# Reshaping an antibody against a phage head closure protein

Our target was a phage head closure protein from Bacillota: MTTSLDDVIKLLKLQKSKNEIGDTVEIPIPREVFAKKKSIRQSEFYQSQSSGLKPEIAFDIWEMDYENETQLEYENKTFKIIRTYSRNDEMLELICEGMSVNG

We started from this antibody Fv, each chain numbered sequentially: VH: EVKLVESGGDLVKPGGSLKLSCAASGFTFSDYAMSWVRQTPDKRLEWVATILPDGGYIYYPDSVKGRFTISRDNAKNTLYLQIDSLKSEDTAIYFCARLDPLMVMDYWGQGTSVTVSS VL: DIVMTQSPATLSVTPGDRVSLSCRASQTVGTLVHWYQQKSHESPRLLIKFASQLQSGIPSRFSGSGSGSDFTLSINSVEPEDVGVYYCQNIRANSVTFGGGTKLEIK

Co-folded model of the target and the binder:
């Protein structure tokens, strides 16, 4: 079965900038890439839990599209990229953990 | 057999508008992303738009953003390109292309010719 | 954006010649390069996908190679029907880029 890139994620590059009063802030610069959404494999869930991580979702993307971002946005939720795996066929798997928003 | 047939190309004046169509048959149209690619008189190929299968994601190069609108009607197996504020540099043959599941343009139509001239 | 640069612009050959067409990407793209043939008065036709995978229905005299930023389309014995323009391509979600093309003609 051939992987189908039927979805899109926004890879977020955090860039430092100044706001109107001169404070340094981090601005997420999104870049959209083709993706395939995947469930977390049980082996990955077990491995991540032993490291205190809670993977929630995974994505396959083209490896050439990845620029070492640490976060992504999907369906208006922000995720932290906690692990990457190189796959066959020039694909990269991103293992992602949900980010809590206290506010 | 996969078949893509473009239509709607014409001779138009600068500042005008034109709507191109691409009729698809021989495959489940709603499963495939589609693109428009134009070929200018110097034979260069220029991508101008992509739309994903359900129409939820749409992309344009900066050179045409704001003037070109890609759309699709999955019930009619038809892809569209609306071109507004036509410029002389829009003169080209416009092809529709199907993107396979790995985003390779595996089938192209025969093209429809657009000429922008005063 | 990734720029795809093809050379030579024109290649004049004799039937039976082995030829190679070059495509260079402005940054590394792995194997995400596709090749198309366009004969006179026709639309482009997919020849090679992912640098080296021959598309179904394409004659075995065509082959592709390369990884990273340098790619080659080869024809091991040119036939008169191979006259046309050859384009390389890279596709990203918000950027689809073609090379400028190499025109293959018979002497």
């Amino acid at each position: 079965m051939t992987t189908s890139l039927d979805d899109v994620i926004k890879l977020l590059k955090l860039q430092k900038s100044k706001n109107e009063i001169g404070d340094t802030v981090e601005i997420p610069i999104p870049r959209e890439v083709f993706a395939k959404k995947k469930s977390i494999r049980q082996s990955e869930f077990y491995q991540s839990q032993s490291s205190g991580l809670k993977p929630e979702i995974a994505f396959d993307i083209w490896e050439m599209d990845y620029e070492n971002e640490t976060q992504l946005e999907y369906e208006n939720k922000t995720f932290k990229i906690i692990r990457t795996y190189s796959r066959n066929d020039e694909m990269l798997e991103l293992i992602c953990e949900g980010m809590s928003v206290n506010g | 057999e996969v078949k893509l047939v473009e239509s709607g190309g014409d001779l138009v004046k600068p500042g005008g508008s034109l709507k191109l169509s691409c009729a698809a048959s021989g495959f489940t149209f709603s499963d495939y992303a589609m693109s428009w690619v134009r070929q200018t008189p110097d034979k260069r190929l220029e991508w101008v738009a992509t739309i994903l299968p359900d129409g939820g994601y749409i992309y344009y190069p900066d050179s045409v953003k704001g003037r070109f609108t890609i759309s699709r009607d999955n019930a009619k197996n038809t892809l569209y390109l609306q071109i507004d504020s036509l410029k002389s540099e829009d003169t080209a043959i416009y092809f529709c292309a199907r993107l396979d599941p790995l985003m390779v343009m595996d089938y192209w139509g025969q093209g429809t010719s657009v000429t922008v001239s005063s | 954006d990734i720029v795809m640069t093809q050379s030579p612009a024109t290649l004049s050959v004799t039937p039976g010649d082995r030829v190679s067409l070059s495509c260079r990407a402005s940054q590394t793209v792995g194997t995400l390069v596709h090749w198309y043939q366009q004969k006179s008065h026709e639309s482009p036709r997919l020849l090679i996908k992912f640098a080296s995978q021959l598309q179904s229905g394409i004659p075995s005299r065509f082959s592709g190679s390369g990884s990273g930023s340098d790619f080659t389309l080869s024809i091991n014995s040119v036939e008169p029907e191979d006259v046309g323009v050859y384009y390389c391509q890279n596709i990203r979600a918000n950027s689809v880029t073609f090379g400028g093309g190499t025109k293959l003609e018979i002497k």

Every structure and binding outcome here was computed, and none was measured.

## Round 1

We began with heavy P101Y + heavy L102I, a far poorer predicted binder than the start. Heavy Pro101 had rested on target Ser4 and shared a backbone hydrogen bond with target Leu5, while heavy Leu102 lay against target Trp62. The variant could not be placed reliably, so its contacts offered no explanation.

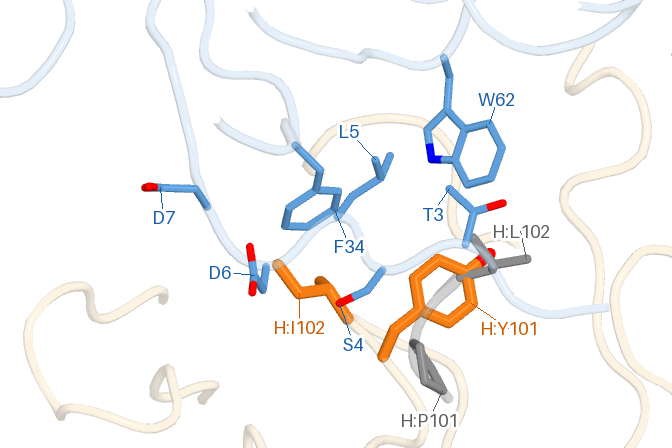
Heavy P101Y + heavy L102I near target Ser4, Leu5 and Trp62, with old side chains gray, new ones orange and target residues blue. Each close-up shows one of several predicted models, with close polar atoms joined by dashes; the text follows the consensus of the predictions, so the two can differ.

## Round 2

Heavy Y57M + light L32Y gave a much poorer predicted binder. Heavy Tyr57 had hydrogen-bonded to target Asp7 and touched target Val8, and light Leu32 had covered target Trp62 and Met64. Where the replacements sat remained uncertain.

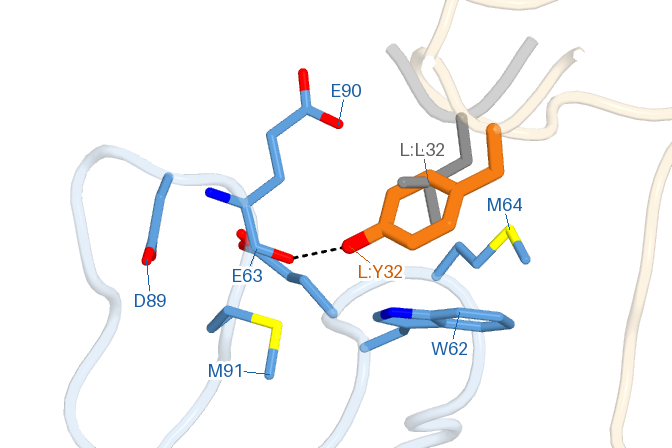
Light L32Y beside target Trp62, Met64 and Glu90.

## Round 3

With light L32Q + light N94M, we had a better predicted binder, which became the parent sequence. In CDR-L3, light Asn94 had made no lasting contact, whereas methionine lay across target Glu32, Val33 and Phe34. A flexible, nonpolar side chain plausibly suited that strand.

Light Gln32 stayed against target Trp62. Elsewhere, the light chain gained hydrogen bonds to target Met64, Asp65 and Glu90, while heavy Tyr57 and Tyr59 lost theirs. Neither substitution could be credited alone.

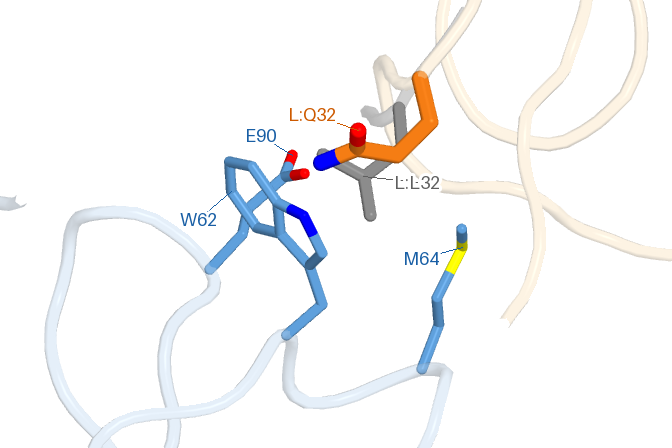
Light L32Q with target Trp62, Met64 and Glu90.

## Round 4

Next came heavy P53K + light R92K, a better predicted binder, and both substitutions were carried forward. In CDR-H2, heavy Lys53 formed a salt bridge with target Asp6, where proline had lacked a steady partner. Light Lys92 kept arginine's packing and hydrogen bond at target Met64 but gave up the salt bridge to target Asp65. Light Val29 also reached target Met64, and light Met94 reached target Val8, so broader packing may have helped.

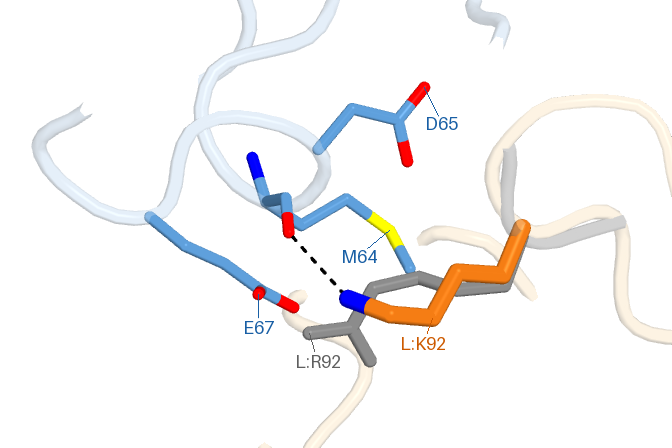
Light R92K near target Met64, Asp65 and Glu67.

## Round 5

Heavy L52K + light A93R was a far poorer predicted binder than the parent sequence. Heavy Lys52 traded leucine's contacts with target Asp7 and Phe34 for contact with target Asp6 and a hydrogen bond to the target Leu5 backbone. Light Arg93 paired with target Glu67, but approached the positive target Arg31 and lost alanine's backbone hydrogen bond to target Asp65. Repulsion and lost contacts probably outweighed the new bonds.

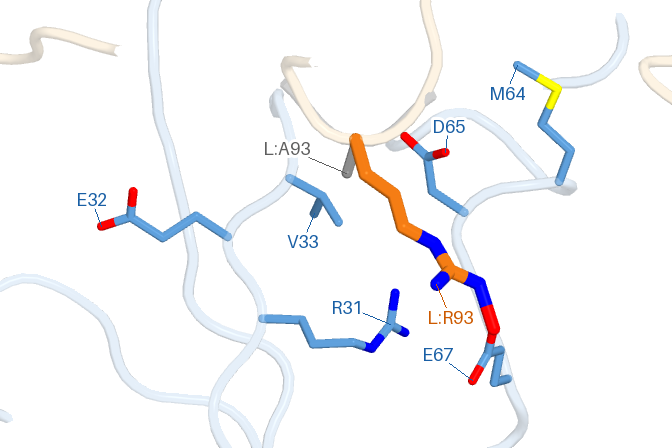
Light A93R among target Arg31, Asp65 and Glu67.

## Round 6

Light Q32M + light M94R made a poorer predicted binder. Light Met32 touched target Trp62 and Met64, just as glutamine had. Light Arg94, however, kept only target Phe34 from methionine's broad patch, making it the likelier cause.

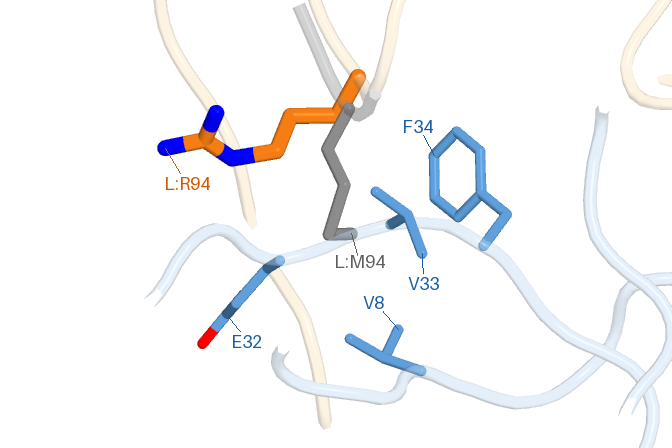
Light M94R beside target Val8, Glu32, Val33 and Phe34.

## Round 7

From heavy P101N + light I91V came a much poorer predicted binder. Heavy Asn101 hydrogen-bonded to target Ser4, but the backbone bond to target Leu5 disappeared. Proline restricts its own backbone, and may have held CDR-H3 in shape for that bond. Light residue 91 only grazed the target, before and after.

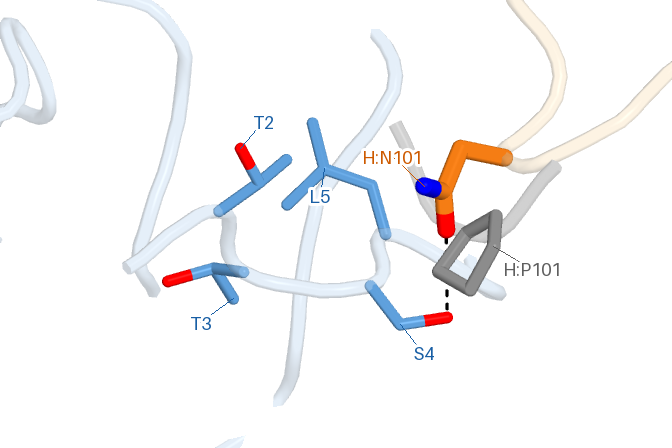
Heavy P101N alongside target Thr2 through Leu5.

## Round 8

Heavy L102D + light M94F produced a far poorer predicted binder. Heavy Leu102 had nestled against target Leu5 and Trp62, which the short, charged aspartate hardly reached. Light Phe94 retained only target Phe34, suggesting that a nonpolar ring could not replace methionine's flexible reach.

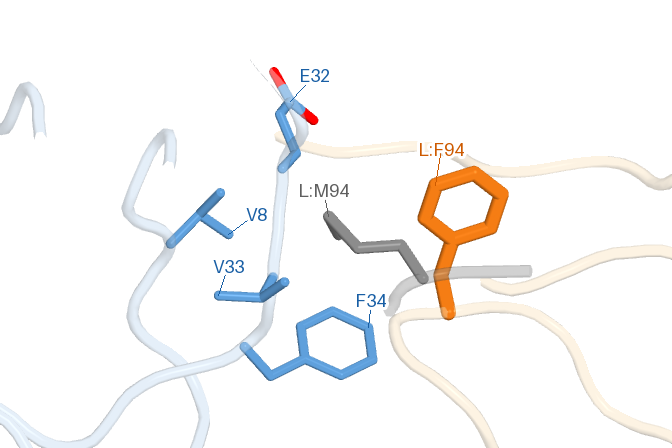
Light M94F with target Val8, Glu32, Val33 and Phe34.

## Round 9

We turned to heavy L102E + light K92I, a much poorer predicted binder. The pair put a charge where heavy Leu102 had met target Leu5 and Trp62, and removed the light-chain lysine that bonded to the target Met64 backbone. No dependable model of the complex emerged to show which mattered.

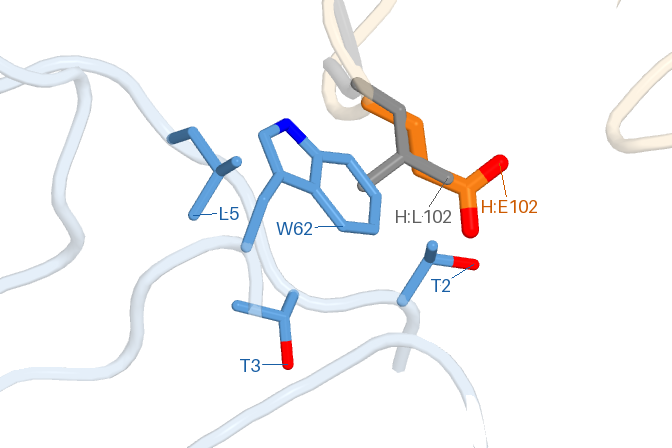
Heavy L102E near target Thr2, Thr3, Leu5 and Trp62.

## Round 10

Heavy Y59F + heavy L102E yielded a poorer predicted binder. Heavy Phe59 settled against target Val8 and Phe34, where tyrosine had only brushed target Glu32. But heavy Glu102 left target Leu5 and Trp62 for target Thr2. As with aspartate, an acid seemed ill suited to that hydrophobic surface.

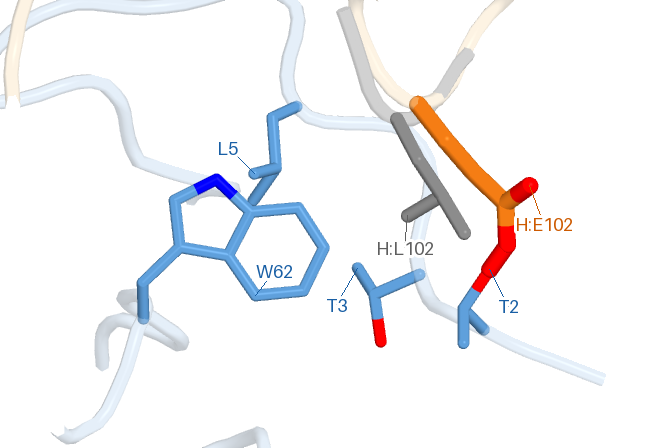
Heavy L102E with target Thr2, Leu5 and Trp62.

## Round 11

Heavy K53D + light M94W left us with a far poorer predicted binder. The complex was too uncertain to interpret, but the old contacts suggested two problems. An acid at heavy position 53 could repel target Asp6, and tryptophan might fit badly along the strand that light Met94 had followed.

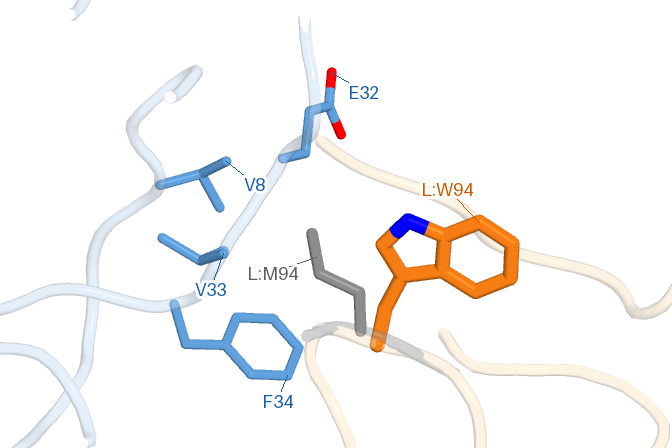
Light M94W near target Val8, Glu32, Val33 and Phe34.

## Round 12

Light K92M + light M94R was a much poorer predicted binder. Methionine's side chain cannot donate a hydrogen bond, and light Met92 lost the one to the target Met64 backbone. Light Arg94 merely skimmed target Glu32, and light Ala93 lost its bond to target Asp65. Much of the CDR-L3 interface appeared to have loosened.

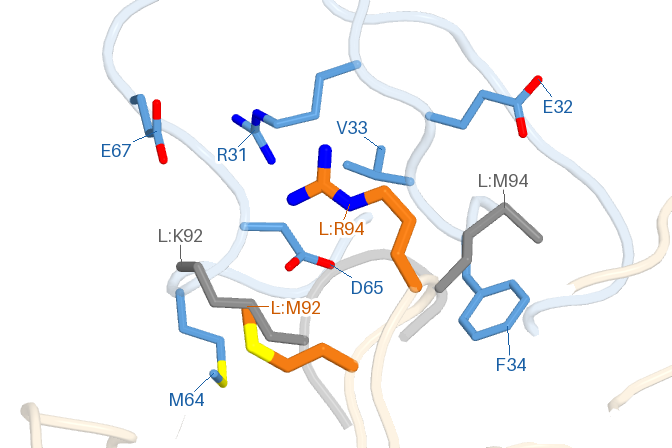
Light K92M + light M94R among target Glu32, Phe34, Met64 and Asp65.

## Round 13

Heavy L52F + light T31E gave a comparable predicted binder, and the parent sequence stayed. Heavy Phe52 added target Asp6 and Val8 to leucine's contacts. Meanwhile, light Glu31 replaced a hydrogen bond to target Glu90 with a close approach of like charges, and heavy Lys53 lost its salt bridge. Gains and losses may have cancelled.

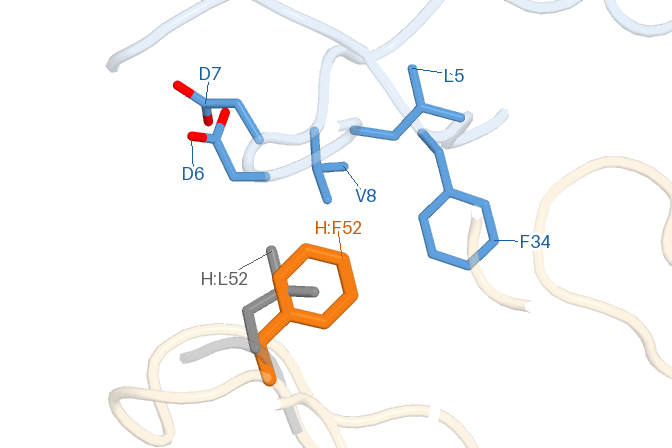
Heavy L52F beside target Asp6, Asp7, Val8 and Phe34.

## Round 14

Heavy M34L + heavy M103Y made a better predicted binder and became the parent sequence. Heavy Tyr103 preserved methionine's packing against target Leu5 and Phe34 and added a hydrogen bond to the target Leu5 backbone. A ring bearing a hydroxyl plausibly suited both jobs. Heavy residue 34 had no consistent target contact in either form, though it could have acted indirectly. The improvement came despite losing the salt bridge from heavy Lys53 to target Asp6.

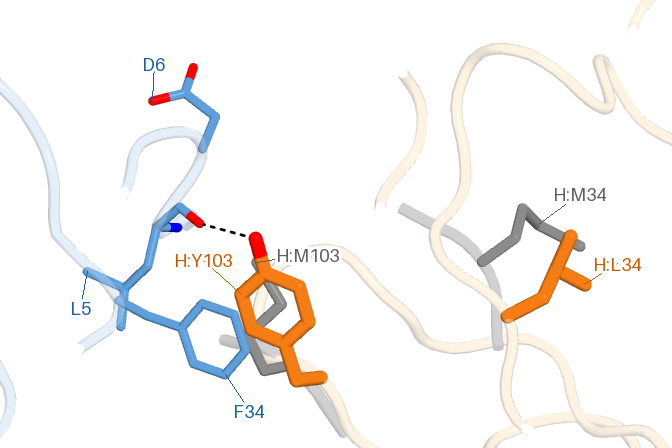
Heavy M34L + heavy M103Y with target Leu5, Asp6 and Phe34.

## Round 15

With heavy L102F + light T31S, we got a poorer predicted binder. Heavy Phe102 shifted toward target Met1 and Thr2, abandoning target Leu5 and Trp62, and neighboring heavy Pro101 lost its contacts. Light Ser31 still hydrogen-bonded to target Glu90, so the bulky ring was the likelier problem.

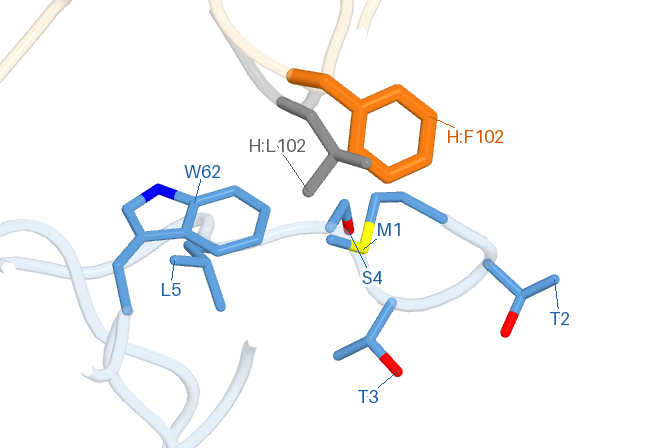
Heavy L102F near target Met1 through Leu5 and Trp62.

## Round 16

Heavy P101N + light Q32W resulted in a far poorer predicted binder. Light Trp32 kept glutamine's partners and added a hydrogen bond to target Glu90. Yet heavy Asn101 again lacked the backbone bond to target Leu5, and heavy Leu102 slipped off target Thr3 and Ser4. That repeated loss pointed to the proline, though it was never changed alone.

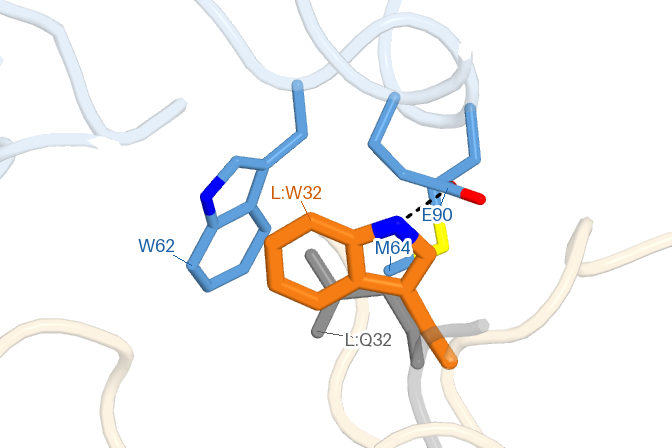
Light Q32W beside target Trp62, Met64 and Glu90.

## Round 17

Heavy Y103S + light T31P was a much poorer predicted binder. Heavy Ser103, presumably too short, kept none of tyrosine's contacts with target Leu5 and Phe34, and heavy Pro101 lost its backbone bond. Light Pro31 still touched target Glu90 but had no donor to replace threonine's hydrogen bond.

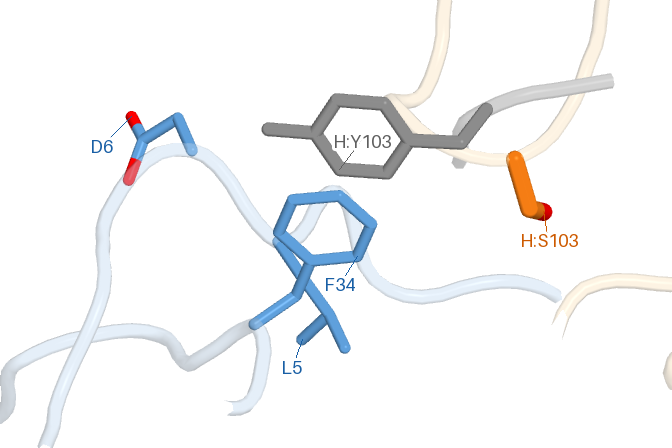
Heavy Y103S near target Leu5, Asp6 and Phe34.

## What the predictions favored

The best design came from round 14 and was a far better predicted binder than the start, with a confidently modelled interface. It carried heavy M34L + P53K + M103Y and light L32Q + R92K + N94M.

Its sequence was: VH: EVKLVESGGDLVKPGGSLKLSCAASGFTFSDYALSWVRQTPDKRLEWVATILKDGGYIYYPDSVKGRFTISRDNAKNTLYLQIDSLKSEDTAIYFCARLDPLYVMDYWGQGTSVTVSS VL: DIVMTQSPATLSVTPGDRVSLSCRASQTVGTQVHWYQQKSHESPRLLIKFASQLQSGIPSRFSGSGSGSDFTLSINSVEPEDVGVYYCQNIKAMSVTFGGGTKLEIK

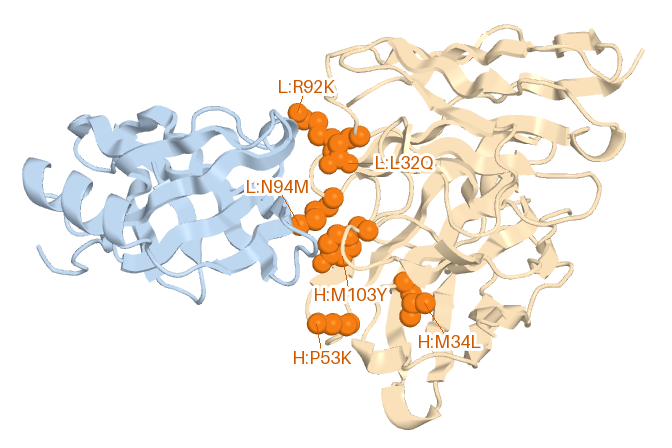
The whole final complex, with the target pale blue, the binder pale orange and side chains that differ from the start as orange spheres.

So what did this target want? Substitutions always came in pairs, so these preferences remained inferences. Around target Leu5, the predictions favored proline at heavy 101 for the backbone bond, leucine at heavy 102 reaching across to target Trp62, and tyrosine at heavy 103 for both packing and hydrogen bonding. Heavy Leu52, Tyr57 and Tyr59 added contacts with target Phe34, Val8 and Glu32, respectively.

On the light chain, they favored flexible, nonpolar methionine at 94 along the target Phe34 strand, and a donor such as lysine at 92 for the target Met64 backbone. Light Gln32 and Phe50 covered target Trp62, small light Ala93 offered its backbone to target Asp65, and a small hydroxyl side chain at light 31 bonded to target Glu90.

The predictions argued against replacing heavy Pro101, putting an acid or a ring at heavy 102, shrinking heavy 103, or placing arginine at light 93 and arginine or an aromatic at light 94. New polar bonds seldom appeared to compensate for lost hydrophobic packing or backbone hydrogen bonds.